Q: An exposed isoleucine stands out among the mostly polar residues of this site on an Enterococcaceae acetyltransferase.

The target is: MIELIEATIEEQEKITEIMTASFNYDTAFYFGKDATDGPEGYSDGSLATKILTDSTSQTWLISYQGEIAGFLTIDSQKWEVQYFCLFPLFINQGLGTKTWKKIEEHFGHRPWFLETPAYSTRNHAFYEKLDFAKVGEKEYPNGSKSFLYEKIRR

The starting minibinder is: GRSSYRFAEVARELARELEPEVDPRDAELLAPIFVDQYTEASSPEEFAARVRALFAPPDSKFRRAFPSVSDELLERLIRRALPVLERLYR

Predicted complex (target, then binder):
Amino acid sequence: MIELIEATIEEQEKITEIMTASFNYDTAFYFGKDATDGPEGYSDGSLATKILTDSTSQTWLISYQGEIAGFLTIDSQKWEVQYFCLFPLFINQGLGTKTWKKIEEHFGHRPWFLETPAYSTRNHAFYEKLDFAKVGEKEYPNGSKSFLYEKIRR
Amino acid sequence: GRSSYRFAEVARELARELEPEVDPRDAELLAPIFVDQYTEASSPEEFAARVRALFAPPDSKFRRAFPSVSDELLERLIRRALPVLERLYR
């Protein structure tokens, strides 16, 4: 039921729509219904433009039963999961796990790593269930904090 | 601040500048790309080089997305874009 569709340059607006909805939903869940926040440029088109323009990033749309449910971006030079976003309507349906399995099928074993907000306990549980392990933390000048995760090789 | 909010405004203004040269869809898609490359560049010469590099590979995803943009047209688009970007950012 899940299909991964390689995103084209033409998907700038769709990616912006998905990441805006996903980050705002996550922020509101942890900080209150009117709270919004996300990475620099997540809601104005600049981040989507950057990831679609970057030569080392690969982005897929996640299609579920013919509807676009989300997107995933990786850096295949660093093996970094850069963005993994679902529209709020599609969360908690196992789509994240199914999508990740298809990515591993496509790329095989890699030293995957990622960064996720320290406050997002749902993301921590999700990646830990997929055999990622927390390997560090990162603090930003604005006081926000992220956890660093790696998937064990082999 | 002012810079991240301005991306959409700058891209819209740039798209209007490019419209005489390309159809509106291409202008709307190219403008954000040009803005992104300009903000990453340290000079007008670097901006132009970065944009050319996106189209340089024969199998470039940019060539595929913008098949009507020849090398000659790309140079005109770069030349039209620079004064707008310099006015709006620097």

What do the answers rest on?

A: Each effect is computed from a predicted structure, and neither is measured. Mutations are always in the binder, and the residues they touch are the target's.

Q: Phe7 lies against target Asp44, Gly45, Ser46 and Thr49, Arg25 pairs with Glu10, and Phe66 touches Ile9. Do F7Y, R25S and F66K make a weaker binder?

A: Yes, far weaker in the prediction, with no reliable pose. Losing a salt bridge and putting charge beside Ile9 could both hurt.

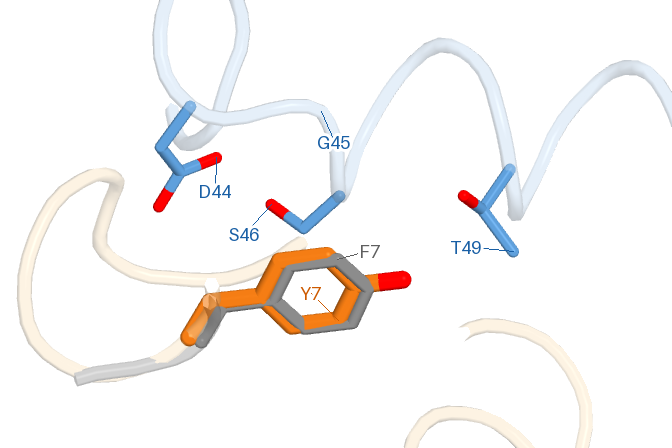
F7Y overlaid on the baseline pose near target Asp44, Gly45, Ser46 and Thr49, with the old side chain gray, the new orange and the target blue. In every panel, a dashed line is a polar contact in that particular model; only those that persist from model to model count as bonds in the text.

Q: Besides Phe7's packing, Tyr5 grazes target Asp44, and Ile33 skims Ile9, Gln12, Thr49 and Thr53. Would a Y5N, F7S, I33S mutant bind less well?

A: Yes, much less well, it is predicted. No convincing complex forms, perhaps because small polar groups offer too little surface to bury.

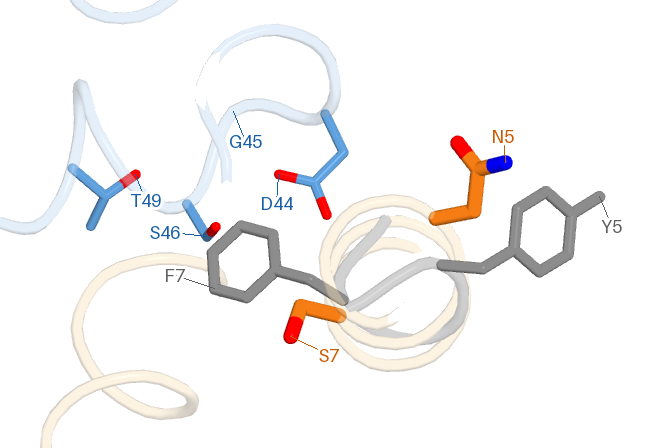
F7S and Y5N overlaid on the baseline pose near target Asp44 and Thr49.

Q: Leu54 and Phe62 rest on target Thr53, and Phe62 also on Ile9. True or false: I33F, L54S and F62Y would cost binding.

A: True, a large predicted loss. The placement becomes uncertain, so contacts cannot say why.

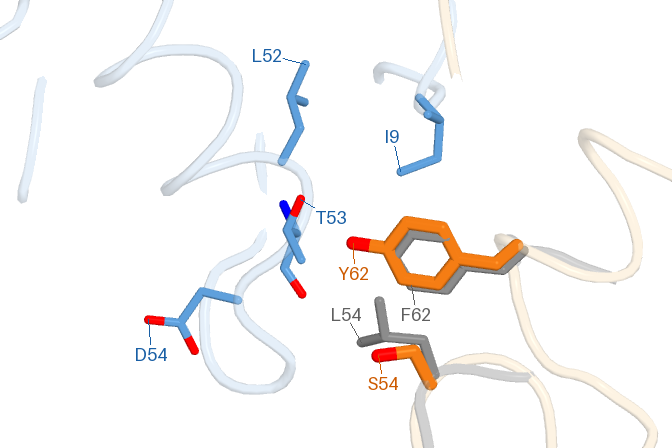
F62Y and L54S overlaid on the baseline pose near target Ile9 and Thr53.

Q: Binder Glu40 forms a salt bridge with target Lys50. Hypothetically, would E40Q with F7R make binding worse or better?

A: Far worse in the model, without a dependable pose. Glutamine lacks the bridging charge, and arginine may suit the ring's shallow patch poorly.

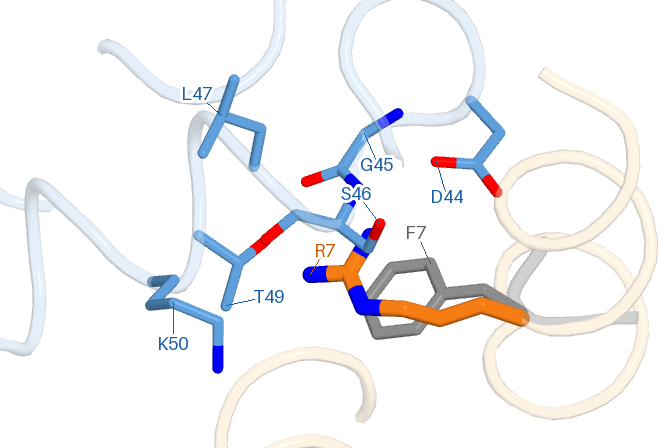
F7R overlaid on the baseline pose near target Asp44, Ser46 and Thr49.

Q: Ser4 brushes target Glu40 and Asp44, Asp36 touches Thr49 and pairs with Lys50, and Thr39 has no steady partner. Do S4T, D36Y and T39I leave affinity intact?

A: Predicted affinity actually increases, making this the baseline. Thr4 hydrogen-bonds to Asp44 and the target's Glu40 backbone and touches Ser46. Tyr36 lies against Thr49 and Lys50, while Ile39 stays clear. These gains apparently outweigh the lost salt bridges to Lys50 and Glu10.

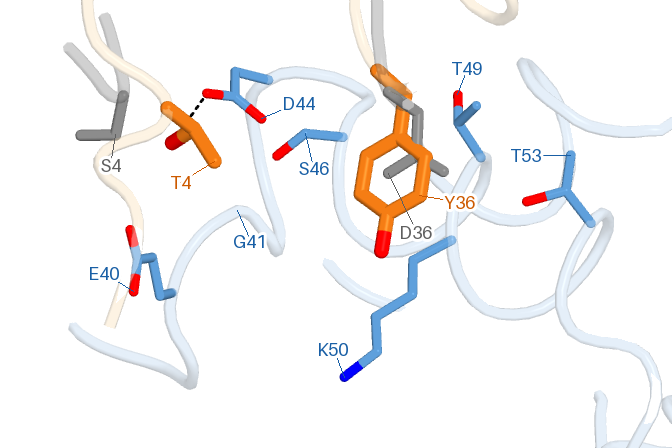
D36Y and S4T with target Glu40, Asp44, Ser46, Thr49 and Lys50.

Q: Ile33, Phe62 and Phe66 all border target Ile9. Would an I33P, F62W, F66L mutant be preferred over the baseline?

A: No, the baseline is predicted to bind far better. The mutant finds no trustworthy pose, possibly because proline disrupts the second helix.

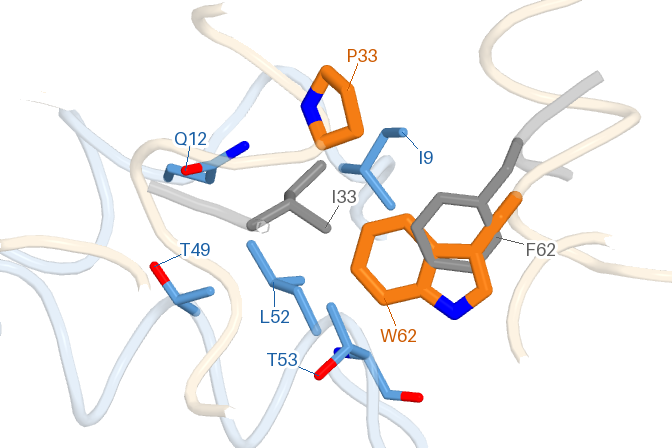
F62W and I33P overlaid on the baseline pose near target Ile9 and Thr53.

Q: Glu28 has no steady partner, Phe62 covers target Ile9 and Thr53, and Ala65 touches Ile9. Do E28K, F62Q and A65T weaken the binder?

A: No, it is predicted to be far stronger and becomes the baseline. Gln62 hydrogen-bonds to the Thr53 backbone, Lys28 approaches Glu13, Thr65 only grazes Ile9, and binder Arg25 regains Glu10. The new bond and better charge matching plausibly help, though no mutation is tested alone.

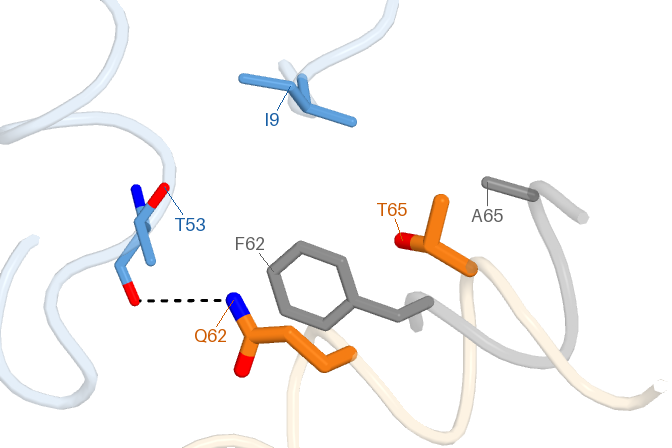
F62Q and A65T with target Ile9 and Thr53.

Q: Leu29 sits on target Ile9 and Glu10, while Ser42 has no steady contact. Would an L29H, S42D mutant bind less well?

A: No, it is expected to bind better and is carried forward. His29 touches Glu10 alone and Asp42 stays clear. Binder Lys28 now pairs with Glu13, and Phe66 settles on Ile9. A polar ring may suit this acidic edge better than leucine.

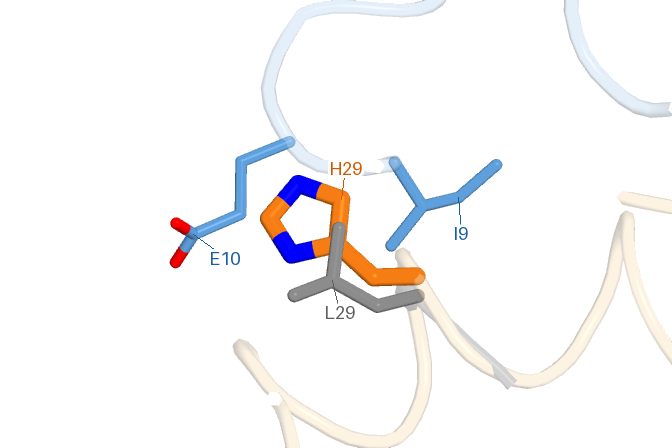
L29H with target Ile9 and Glu10.

Q: Ile33 now packs against target Ile9, and Tyr36 against Ser46 and Lys50. True or false: I33L and Y36H would cost binding.

A: True, much binding is lost in the model. Leu33 shifts to Thr53, and His36 to Thr49 and Lys50. Binder Thr4 and Lys61 lose hydrogen bonds, suggesting that the altered shapes disturb the wider fit.

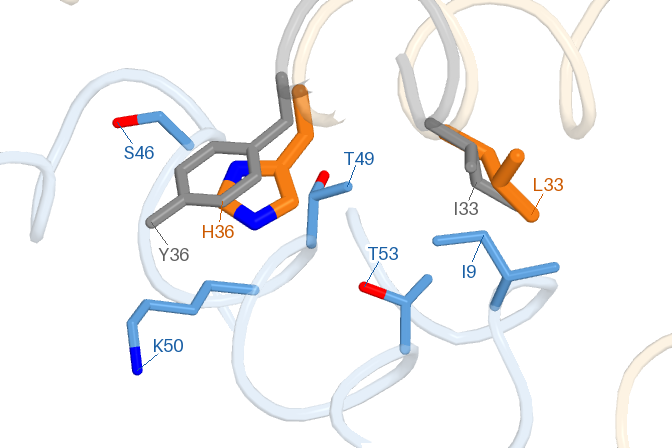
Y36H and I33L with target Ile9, Thr49, Lys50 and Thr53.

Q: Ser3 skims target Glu40, Arg25 pairs with Glu10, and Pro32 rests on Thr49. Would S3Y, R25P and P32V make binding worse or better?

A: Much worse, by prediction, with no settled pose. Proline at 25 cannot form the salt bridge and may distort its helix.

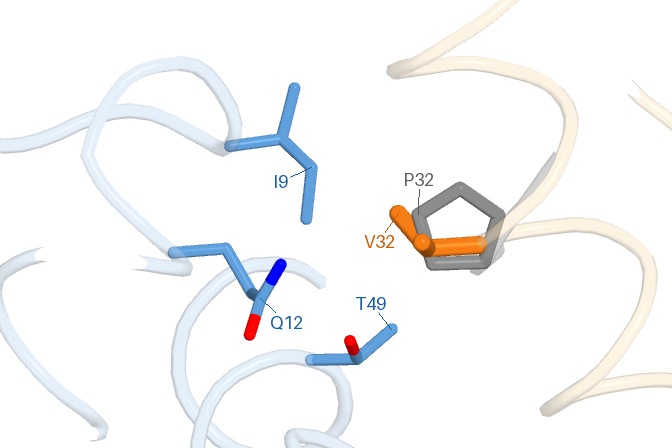
P32V with target Ile9, Gln12 and Thr49.

Q: Ala8, next to Phe7, grazes target Asp44, and Lys61 hydrogen-bonds to the backbones of Leu52, Asp54 and Ser57. Do F7Y, A8K and K61R leave affinity intact?

A: No, computed affinity drops sharply. Tyr7 hydrogen-bonds to Thr49 and Lys8 still only grazes Asp44. Arg61 misses Asp54, and binder Gln62 loses its bond to Thr53. Lysine's compact tip may fit those backbone oxygens better.

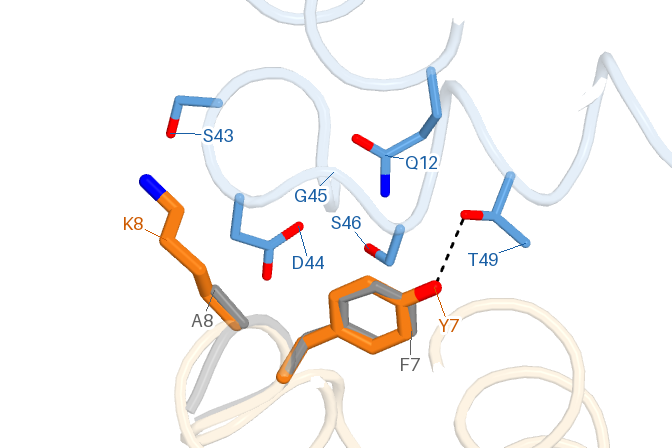
F7Y and A8K with target Asp44, Gly45, Ser46 and Thr49.

Q: Pro32 touches target Thr49, Tyr36 covers Ser46 and Lys50, and Gln62 bonds to Thr53. Would a P32L, Y36S, Q62L mutant be preferred?

A: No, the baseline binds better in the prediction. Leu32 turns to Gln12, Ser36 touches only Thr49, and Leu62 cannot make the hydrogen bond. A restored salt bridge from binder Glu40 to Lys50 apparently fails to compensate.

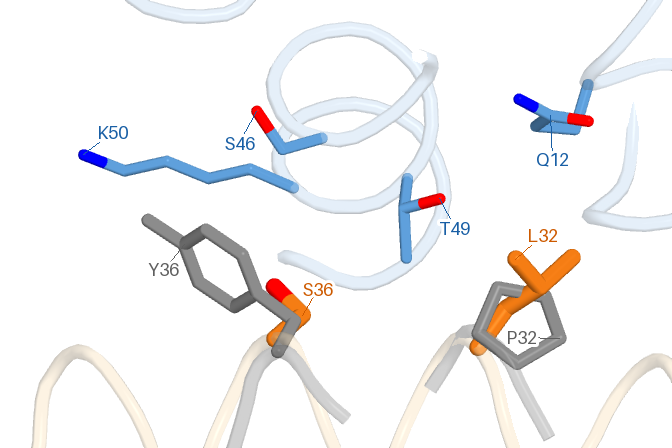
Y36S and P32L with target Gln12, Ser46, Thr49 and Lys50.

Q: Phe7 holds the target's Asp44 patch, His29 touches Glu10, and Lys61 grips the backbone around Asp54. Do F7M, H29Q and K61P make a weaker binder?

A: Yes, far weaker as modelled, with no credible pose. Proline cannot replace lysine's hydrogen bonds, and methionine lacks the ring's flat face.

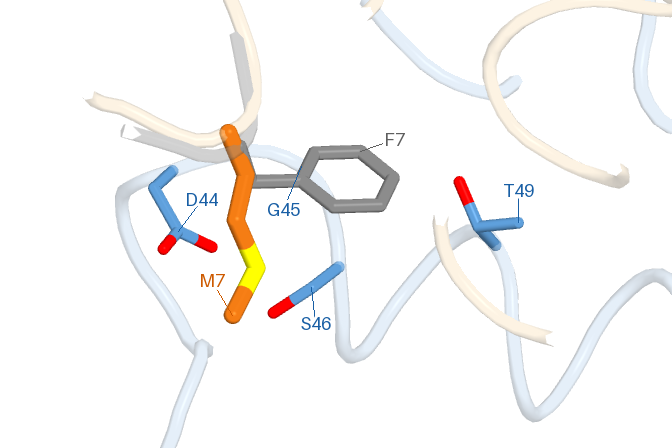
F7M overlaid on the baseline pose near target Asp44, Gly45, Ser46 and Thr49.

Q: Arg2 has no steady partner, Lys28 pairs with target Glu13, and Leu54 rests on Thr53. Would an R2V, K28F, L54V mutant bind less well?

A: Yes, far less well, it is predicted. Val2 stays clear, Phe28 meets Glu13 without a complementary charge, and the shorter Val54 hardly reaches Thr53. Binder Lys61 and Gln62 also lose backbone bonds, which probably adds to the cost.

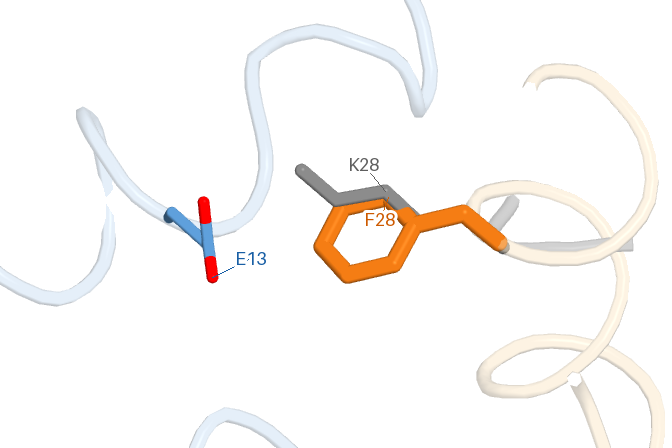
K28F with target Glu13.

Q: Ala8 skims target Asp44, His29 touches Glu10, and Tyr36 covers Ser46 and Lys50. True or false: A8Y, H29T and Y36D would cost binding.

A: True, the predicted loss is large and the pose unresolved. The starting design docks with Asp36, so that residue alone may not explain it.

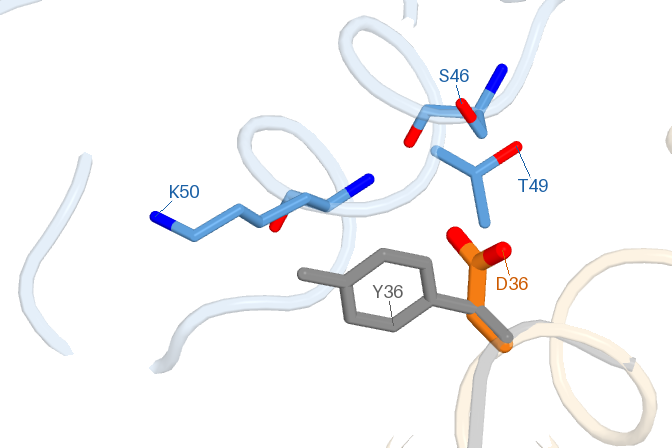
Y36D overlaid on the baseline pose near target Ser46, Thr49 and Lys50.

Q: Thr4 bonds to target Asp44 and touches Ser46, while Lys61 bonds to the backbone around Asp54. Would T4H and K61H make binding worse or better?

A: Far worse, according to the model. His4 trades Asp44 for a bond to Ser46 and contact with target Glu40. His61 merely brushes Glu6, probably lacking the reach and charge for lysine's bonds, and binder Gln62 releases Thr53.

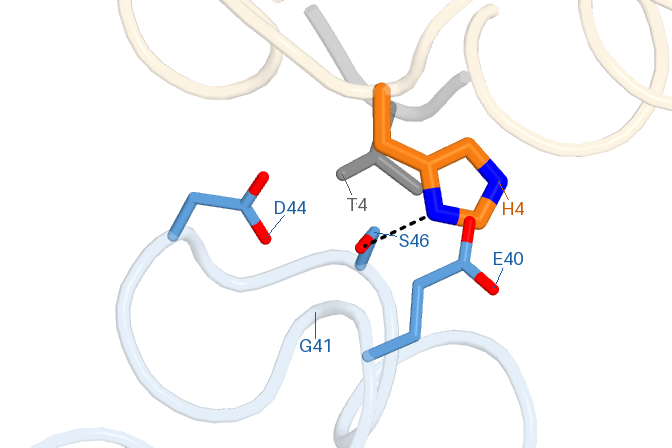
T4H with target Glu40, Asp44 and Ser46.

Q: Phe7 and Pro32 both touch target Thr49, and Lys28 pairs with Glu13. Do F7Y, K28V and P32K leave affinity intact?

A: No, predicted affinity drops. Tyr7 bonds to Thr49, Val28 loses contact, and Lys32 takes over Glu13 while bonding to Gln12. Binder Leu54 and Gln62 both let go of Thr53, which may outweigh those gains.

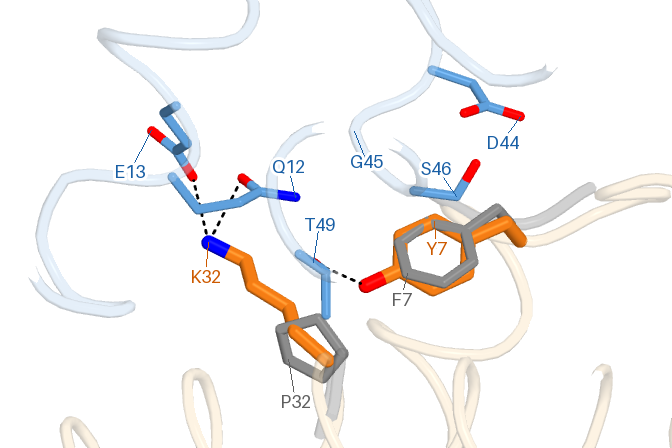
F7Y and P32K with target Gln12, Glu13, Asp44 and Thr49.

Q: Which design comes out best?

A: The one carrying S4T, E28K, L29H, D36Y, T39I, S42D, F62Q and A65T, with a confidently modelled interface and far better predicted binding than the start.

Its sequence is: GRSTYRFAEVARELARELEPEVDPRDAKHLAPIFVYQYIEADSPEEFAARVRALFAPPDSKQRRTFPSVSDELLERLIRRALPVLERLYR

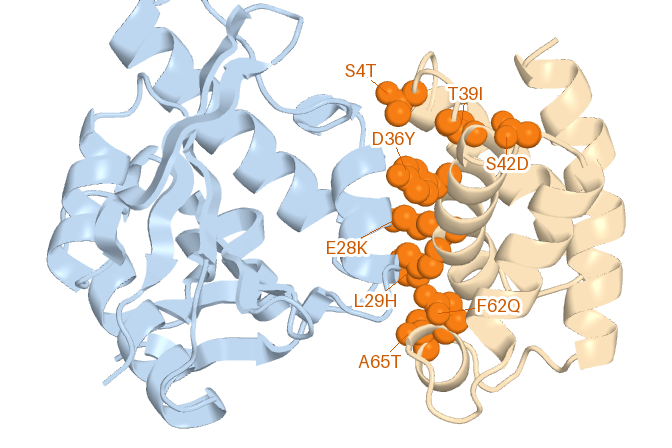
The final complex, with the target pale blue, the binder pale orange and the changed side chains as orange spheres.

Q: What does this target want from a binder?

A: The predictions favor phenylalanine at binder position 7 over the target's Asp44 to Thr49 patch, with a small hydroxyl at 4 for Asp44 and tyrosine at 36 against Ser46 and Lys50. Target Glu10 and Glu13 suit positive charges at 25 and 28, with histidine at 29. Binder Ile33 and Phe66 cover target Ile9, Pro32 meets Thr49, and Leu54 meets Thr53. Lysine at 61 and glutamine at 62 bond to the target backbone between Leu52 and Ser57.

They disfavor new prolines in helices, replacing Phe7 or Lys61, and gaining contacts at the expense of those backbone bonds. Because every mutant combines mutations, each single preference remains an inference.